Minibinder variants against an actinomycete thioesterase

A loop proline, flanked by one arginine before it and two after, marks the binding site on this thioesterase from Actinomycetes. Beside it lie strands bearing valines, an alanine and a phenylalanine, and a short loop running from a lysine to a serine. The binder is a helical protein of 63 residues. All structures and outcomes here come from computation, and none from experiment.

Target sequence: MRHIYHCPLRWSDMDAYGHVNNAIFLRYLEEARIDFFSLRGKESKQGSVVARHEIDYRRQLAHRPTPVTIELWVTEVKAASFTVSYEVKDADVIYVQASTVVVLFDFETQRPRRVTAEEREFLLKYRDDAAEEAVAA

Starting binder: SPRERIFDAIRSDEEFRARSEAAYIEVAGGTAEEFNRRWANPDNMYELIDEYFDLLDALEARQ

Folding the sequences together gives this model.
Amino acid sequence: MRHIYHCPLRWSDMDAYGHVNNAIFLRYLEEARIDFFSLRGKESKQGSVVARHEIDYRRQLAHRPTPVTIELWVTEVKAASFTVSYEVKDADVIYVQASTVVVLFDFETQRPRRVTAEEREFLLKYRDDAAEEAVAA
Amino acid sequence: SPRERIFDAIRSDEEFRARSEAAYIEVAGGTAEEFNRRWANPDNMYELIDEYFDLLDALEARQ
Repeated sequence: MRHIYHCPLRWSDMDAYGHVNNAIFLRYLEEARIDFFSLRGKESKQGSVVARHEIDYRRQLAHRPTPVTIELWVTEVKAASFTVSYEVKDADVIYVQASTVVVLFDFETQRPRRVTAEEREFLLKYRDDAAEEAVAA
Repeated sequence: SPRERIFDAIRSDEEFRARSEAAYIEVAGGTAEEFNRRWANPDNMYELIDEYFDLLDALEARQ
């Protein structure tokens, strides 16, 4: 399933032309990830780092008082990393498509670490239903 | 940068390096020379981390 985050827009996020600054979309994606990871409960203390973003700016997003929708889902789970994908959108408009590679990291030992069985189970719940249907077929 | 931190951590971990080299040779059929080249100058270190953890799991399963 896809996780849904309703991202508020602030006038301070806008460029001189009244549209969300391209760099600010990375902060919106980060907010979506923070909201997504909060679903694991507060007992989760395991660390991670962002290794890569890919971002495609499809349409300009103008300032407005209502939030924009960010859909987030998991596209890949590997031994020590996973990939999330996003759509920043309204009902009939996609503003941004993006992906983020996240590497599991143990800040206590300062070493990369494996995705745990619990983490894997959580992440697999958020694969896109269309991708899951295609694999099953 | 986060990537530099991950890369530095791997490069400084002599035990992980030695285990990864052994797994690369025994499981993947590579050479020490190939391993050393990849270790010294990887295009994407996080992809190598994933590969090496998979190889280590496969090597441990043989024991």

At the start, helix 1 of the binder lays R3 against target A51, I6 against V49 and F105, and I10 against P112. In the following loop, binder D13 forms a salt bridge with target R111. Helix 4 supplies Y46, I49, D50, F53 and D57, reaching from the target's strands to its R114. This design is the first baseline, and each step makes one mutation in the baseline of the moment.

Step 1 is P2L, at the beginning of helix 1. The way I see it, this is a non-event for predicted binding. The proline only grazes target V49, and the leucine finds no lasting partner, while binder R3 loses its contact with target A51. A larger hydrophobic side chain seems to offer little when it does not settle on the surface. The baseline stays.

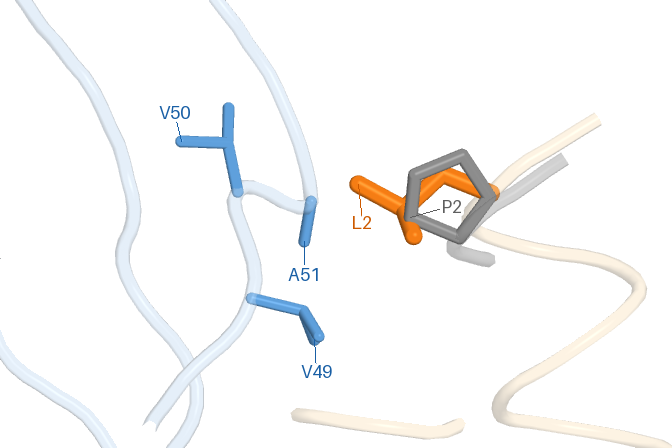
P2L, with the old side chain in gray, the new one in orange and target V49, V50 and A51 in blue. The close-ups each come from a single predicted structure, whose polar contacts are dashed; the text goes by what most predictions agree on, which may be fewer bonds.

Step 2 is F53A, in helix 4. There is reason to expect that it makes binding to the target much weaker. The phenylalanine rests against target A80, P112, R113 and R114, spanning two stretches of chain. With alanine the binder cannot be placed reliably, so there are no new contacts to read. A methyl group presumably leaves most of the ring's space empty. F53 is retained.

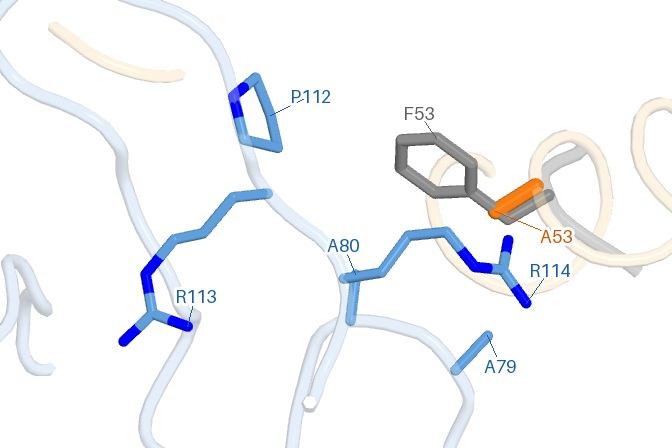
F53A beside target A80, P112, R113 and R114.

Step 3 is D50V, one turn earlier in helix 4. With this mutation, the predicted hold of the binder on the target loosens. The aspartate lies against target K78 and hydrogen bonds to the backbone of A80 and S81, as well as to the S81 side chain. The valine variant gives no dependable bound structure. Its side chain cannot make hydrogen bonds, which is the likely cost, and the baseline keeps D50.

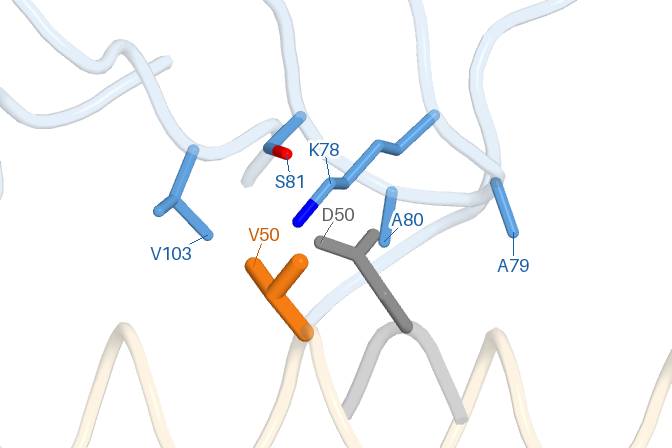
D50V with target K78, A80, S81 and V103.

Step 4 is D50E. I read it as a loss for modelled binding. Glutamate preserves the charge and adds a methylene group, yet the binder's position on the target again becomes uncertain. I infer that charge alone is not enough. Backbone groups have little freedom to move toward a partner, so the bonds to target A80 and S81 probably need the carboxylate at the reach of an aspartate. The mutation is dropped.

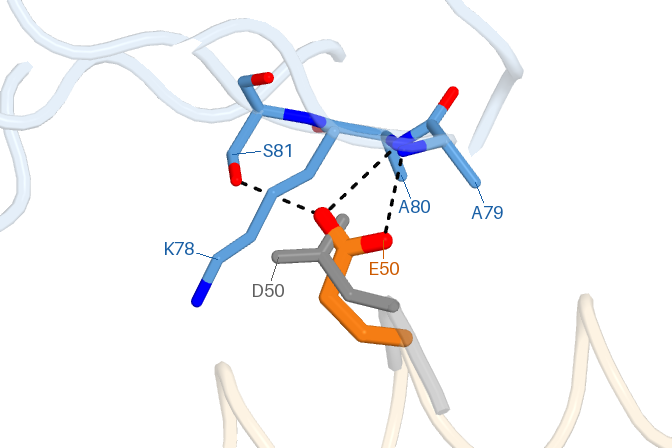
D50E next to target K78, A79, A80 and S81.

Step 5 is F53S. Binding to the target can be expected to become much weaker. Serine is small and polar, and no trustworthy docked arrangement emerges once it replaces the ring between target A80 and P112. As with alanine, the simplest reading is a loss of broad nonpolar contact, for which a hydroxyl does not compensate. The starting design remains the baseline.

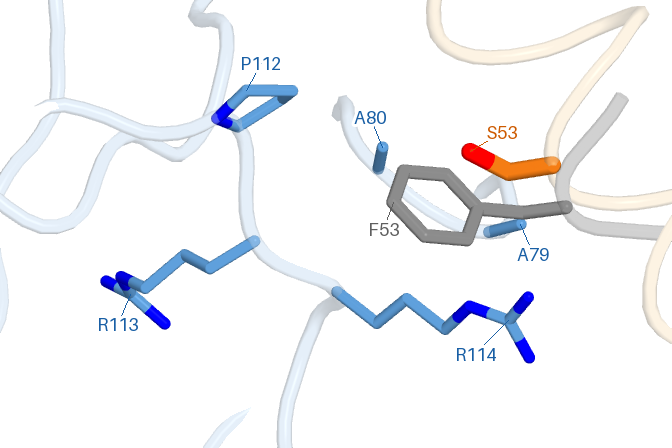
F53S among target A80, P112, R113 and R114.

Step 6 is Y46P, in the early part of helix 4. With it, the computed hold on the target tightens. The tyrosine touches target A51, V101 and V103, whereas the proline touches only V103. Helix 1, however, gains contacts: binder F7 now meets target V49 and A51, and binder I10 reaches target F105. Removing the bulky ring may let that helix sit more closely on the strands, and proline is generally tolerated near the start of a helix. Y46P enters the baseline.

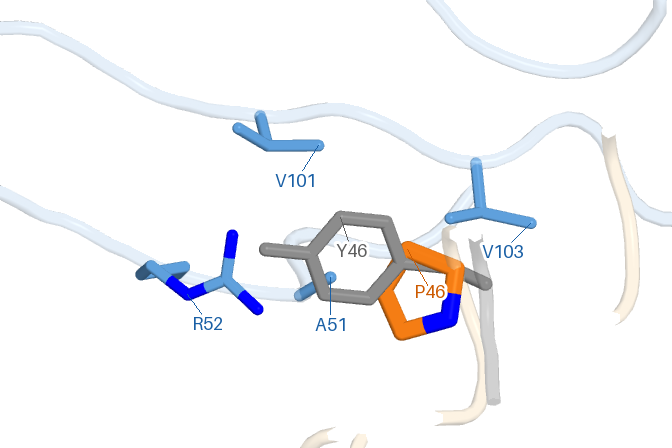
Y46P facing target A51, R52, V101 and V103.

Step 7 is L56F, farther along helix 4. As I see it, this is a loss for predicted binding. Leucine and phenylalanine both only brush target R114, and the differences appear elsewhere. Binder R19 trades its closeness to target R111 for closeness to R114, another like charge. Binder F7 leaves target V49, and binder E47 gains a salt bridge with target R52. These mixed shifts single out no cause. L56 stays.

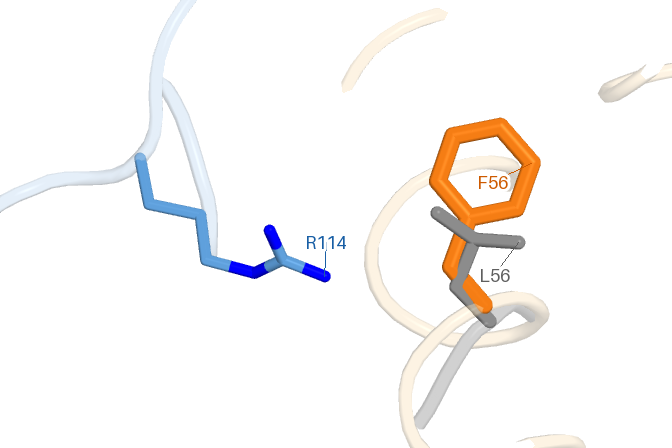
L56F near target R114.

Step 8 is F7V, in helix 1. There is reason to expect weaker binding from it. In the baseline model the ring reaches target V49, A51 and V103, a hydrophobic patch on the strands, while the valine keeps no consistent contact with the target. Valine is nonpolar too, so the likely shortfall is in reach. The baseline keeps F7.

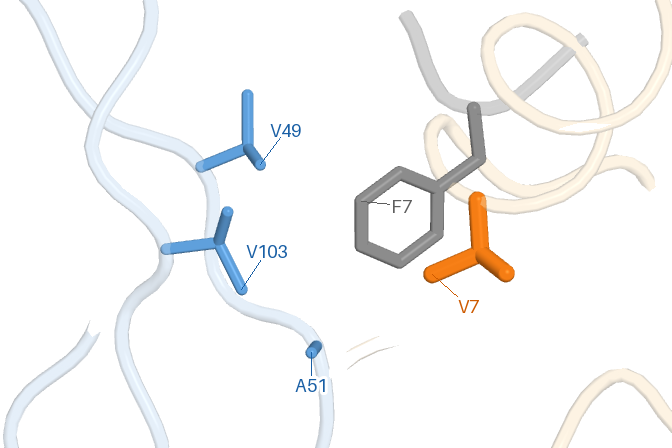
F7V opposite target V49, A51 and V103.

Step 9 is D13E, in the loop after helix 1. With the longer acid, the binder's modelled hold loosens. Both side chains form a salt bridge with target R111, and binder I49 even adds a contact with target V103, so the contacts do not explain the result. The shorter aspartate may suit the shape of the loop better, but that is conjecture. The mutation is not carried forward.

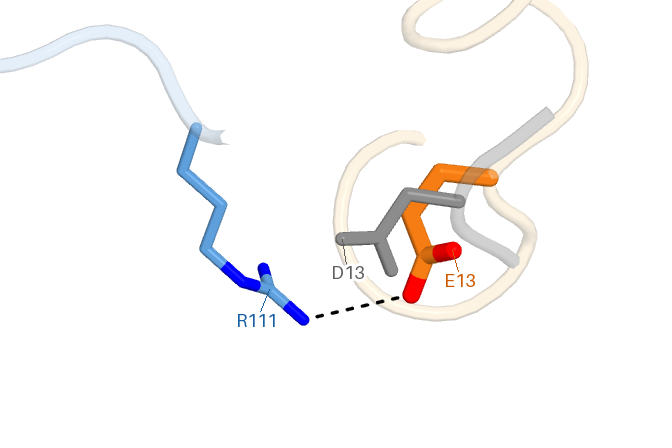
D13E alongside target R111.

Step 10 is F53H. The way I see it, this is a large loss for predicted binding. Histidine offers a flat ring where phenylalanine meets target A80 and the stretch from P112 to R114, but the variant has no reliable placement. Histidine is smaller and considerably more polar. Taken with alanine and serine, it suggests that this spot needs both size and hydrophobicity. F53 remains.

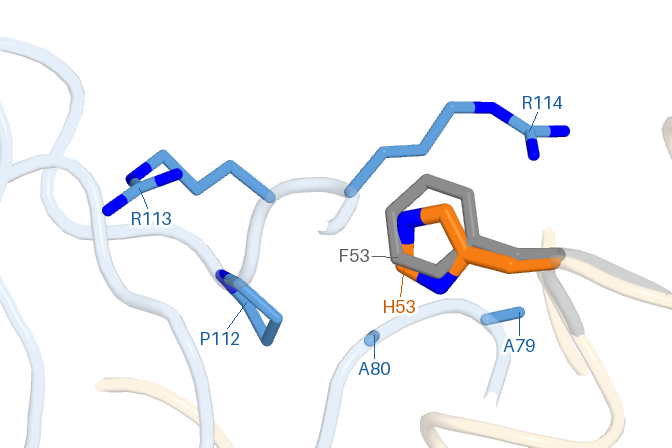
F53H with target A80, P112, R113 and R114.

Step 11 is F16M, in helix 2. I expect it to leave binding neither stronger nor weaker to any clear degree. Methionine lies against target P112 as phenylalanine does, although binder F7 slips off target V49. A flexible nonpolar chain can apparently stand in for the ring here. With nothing clearly gained, the baseline keeps F16.

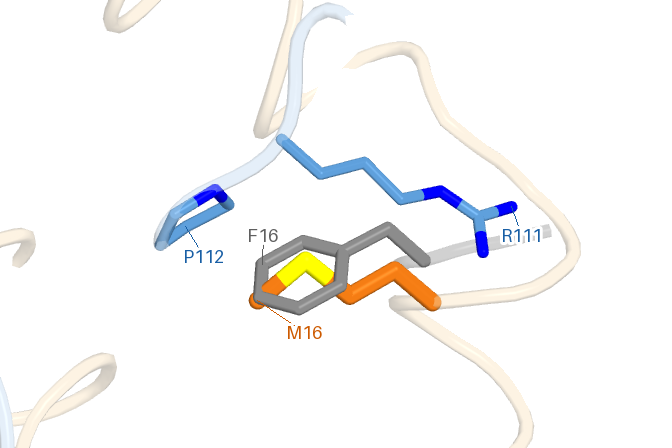
F16M beside target R111 and P112.

Step 12 is P2L again, now on the baseline carrying Y46P. With it, the predicted hold of the binder on the target tightens. Here P2 has no stable contact, while the leucine settles against target V49, which binder F7 gives up. Y46P is the only difference in background from step 1, so it plausibly seats helix 1 where the leucine can reach the surface. A mutation that is neutral in one setting can matter in another. P2L joins the baseline.

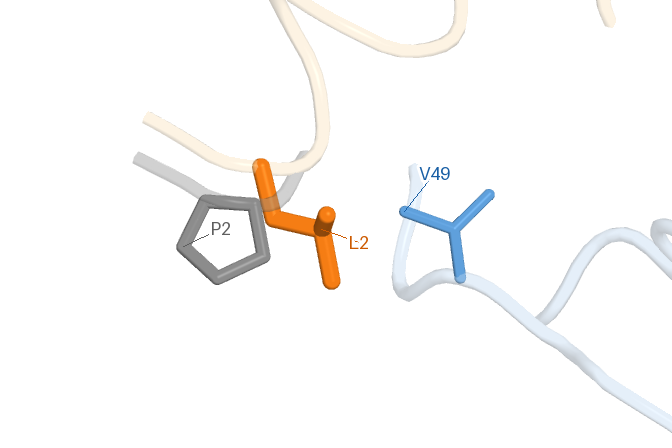
P2L next to target V49.

Step 13 is D13H. There is reason to expect that it makes binding much weaker. The histidine still lies against target R111 and hydrogen bonds to it, but the salt bridge is gone. New contacts from binder R3 to target V49 and from binder F7 to target V103 do not make up the difference. Histidine is mostly uncharged at neutral pH, and since glutamate cost less in its own comparison, negative charge beside this arginine seems important. D13 is retained.

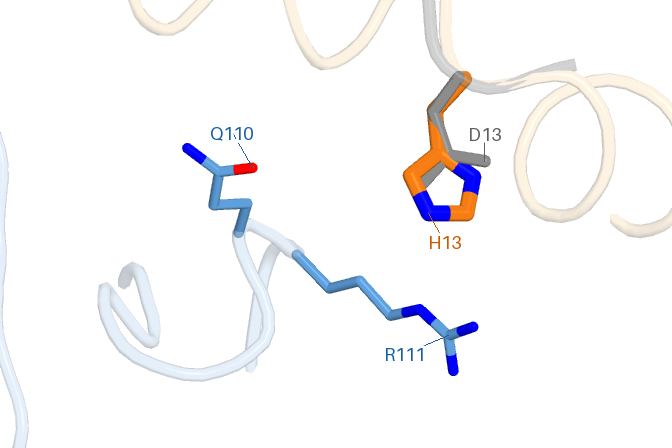
D13H with target Q110 and R111.

Step 14 is F16I. With this mutation, the computed hold on the target loosens. Isoleucine keeps the contact with target P112 and adds one with R111, while binder L2 reaches target F107 and binder F7 reaches target V103. These added contacts do not account for a loss. Since methionine is tolerated, the trouble may be that isoleucine branches close to the backbone and fits helix 2 less comfortably. The baseline is unchanged.

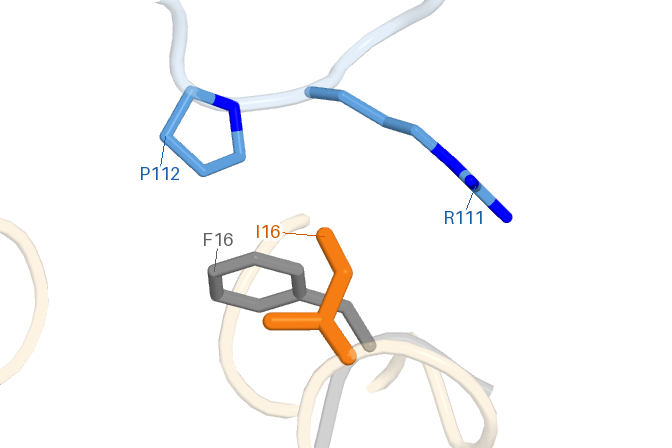
F16I near target R111 and P112.

Step 15 is D50M. To my eye it is a large loss for modelled binding. Methionine lies against target S81, V101 and V103, without the aspartate's hydrogen bonds to A80 and S81 or its contact with K78. The rest of the interface shifts as well. Binder R3 and F7 both leave target A51, and binder P46 leaves target V103. R3 instead touches target V49 and hydrogen bonds to the backbone of V50, and binder L2 meets target F107. Nonpolar contact appears to be a poor substitute for a well-placed polar anchor, in line with valine and glutamate also faring worse here. D50 stays.

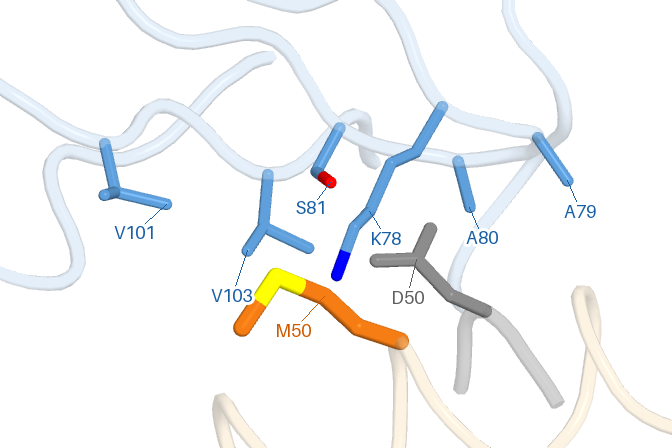
D50M among target K78, A80, S81, V101 and V103.

Step 16 is I6V, in helix 1. The way I see it, this is a gain for predicted binding. Valine is one carbon smaller, yet it keeps the isoleucine's contacts with target V49, F105 and F107, and binder L2 now also rests on F107. The smaller side chain may let the start of the helix fit more snugly. The L2 contact is no guarantee in itself, as it also appears in steps 14 and 15. I6V is carried forward.

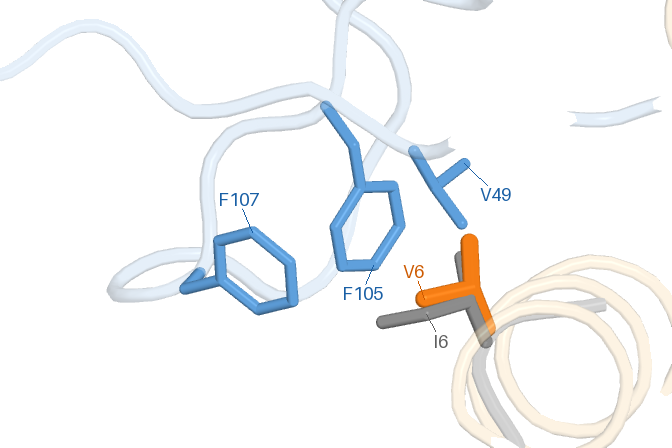
I6V facing target V49, F105 and F107.

The best design in the series is P2L+I6V+Y46P. It is predicted to bind far better than the starting design, and its interface is modelled with confidence.

Final binder: SLRERVFDAIRSDEEFRARSEAAYIEVAGGTAEEFNRRWANPDNMPELIDEYFDLLDALEARQ

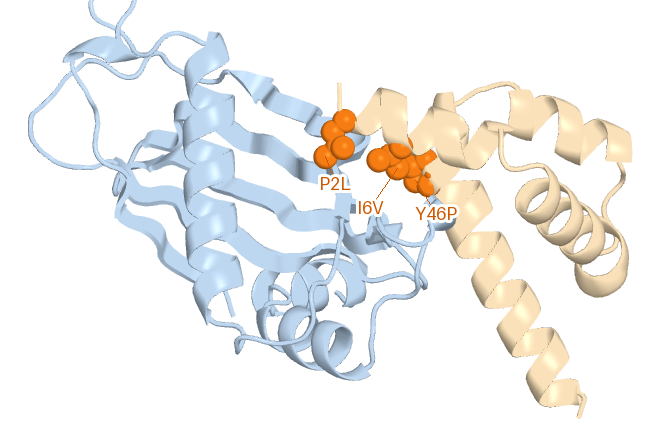
The whole final complex, with the target in pale blue, the binder in pale orange and the side chains from P2L+I6V+Y46P as orange spheres.

Against this target, the predictions favor two anchors on binder helix 4. One is the large hydrophobic ring of F53, set against target A80 and P112 to R114. The other is the short carboxylate of D50, hydrogen bonded to target A80 and S81. They also favor an aspartate at binder position 13, paired with target R111. In the final model, binder E15 and D57 add salt bridges to target R111 and R114 respectively, and binder I10 and I49 help cover target P112, though no step tests these positions.

Over the target's hydrophobic strands, the predictions favor fit over bulk: on the binder, proline rather than tyrosine at 46, valine rather than isoleucine at 6, the long reach of phenylalanine at 7, and leucine at 2 once P46 is present. Position 16 accepts phenylalanine or methionine against target P112. They argue against small or polar residues at 53, a nonpolar or longer side chain at 50, histidine or glutamate at 13, valine at 7, isoleucine at 16 and phenylalanine at 56.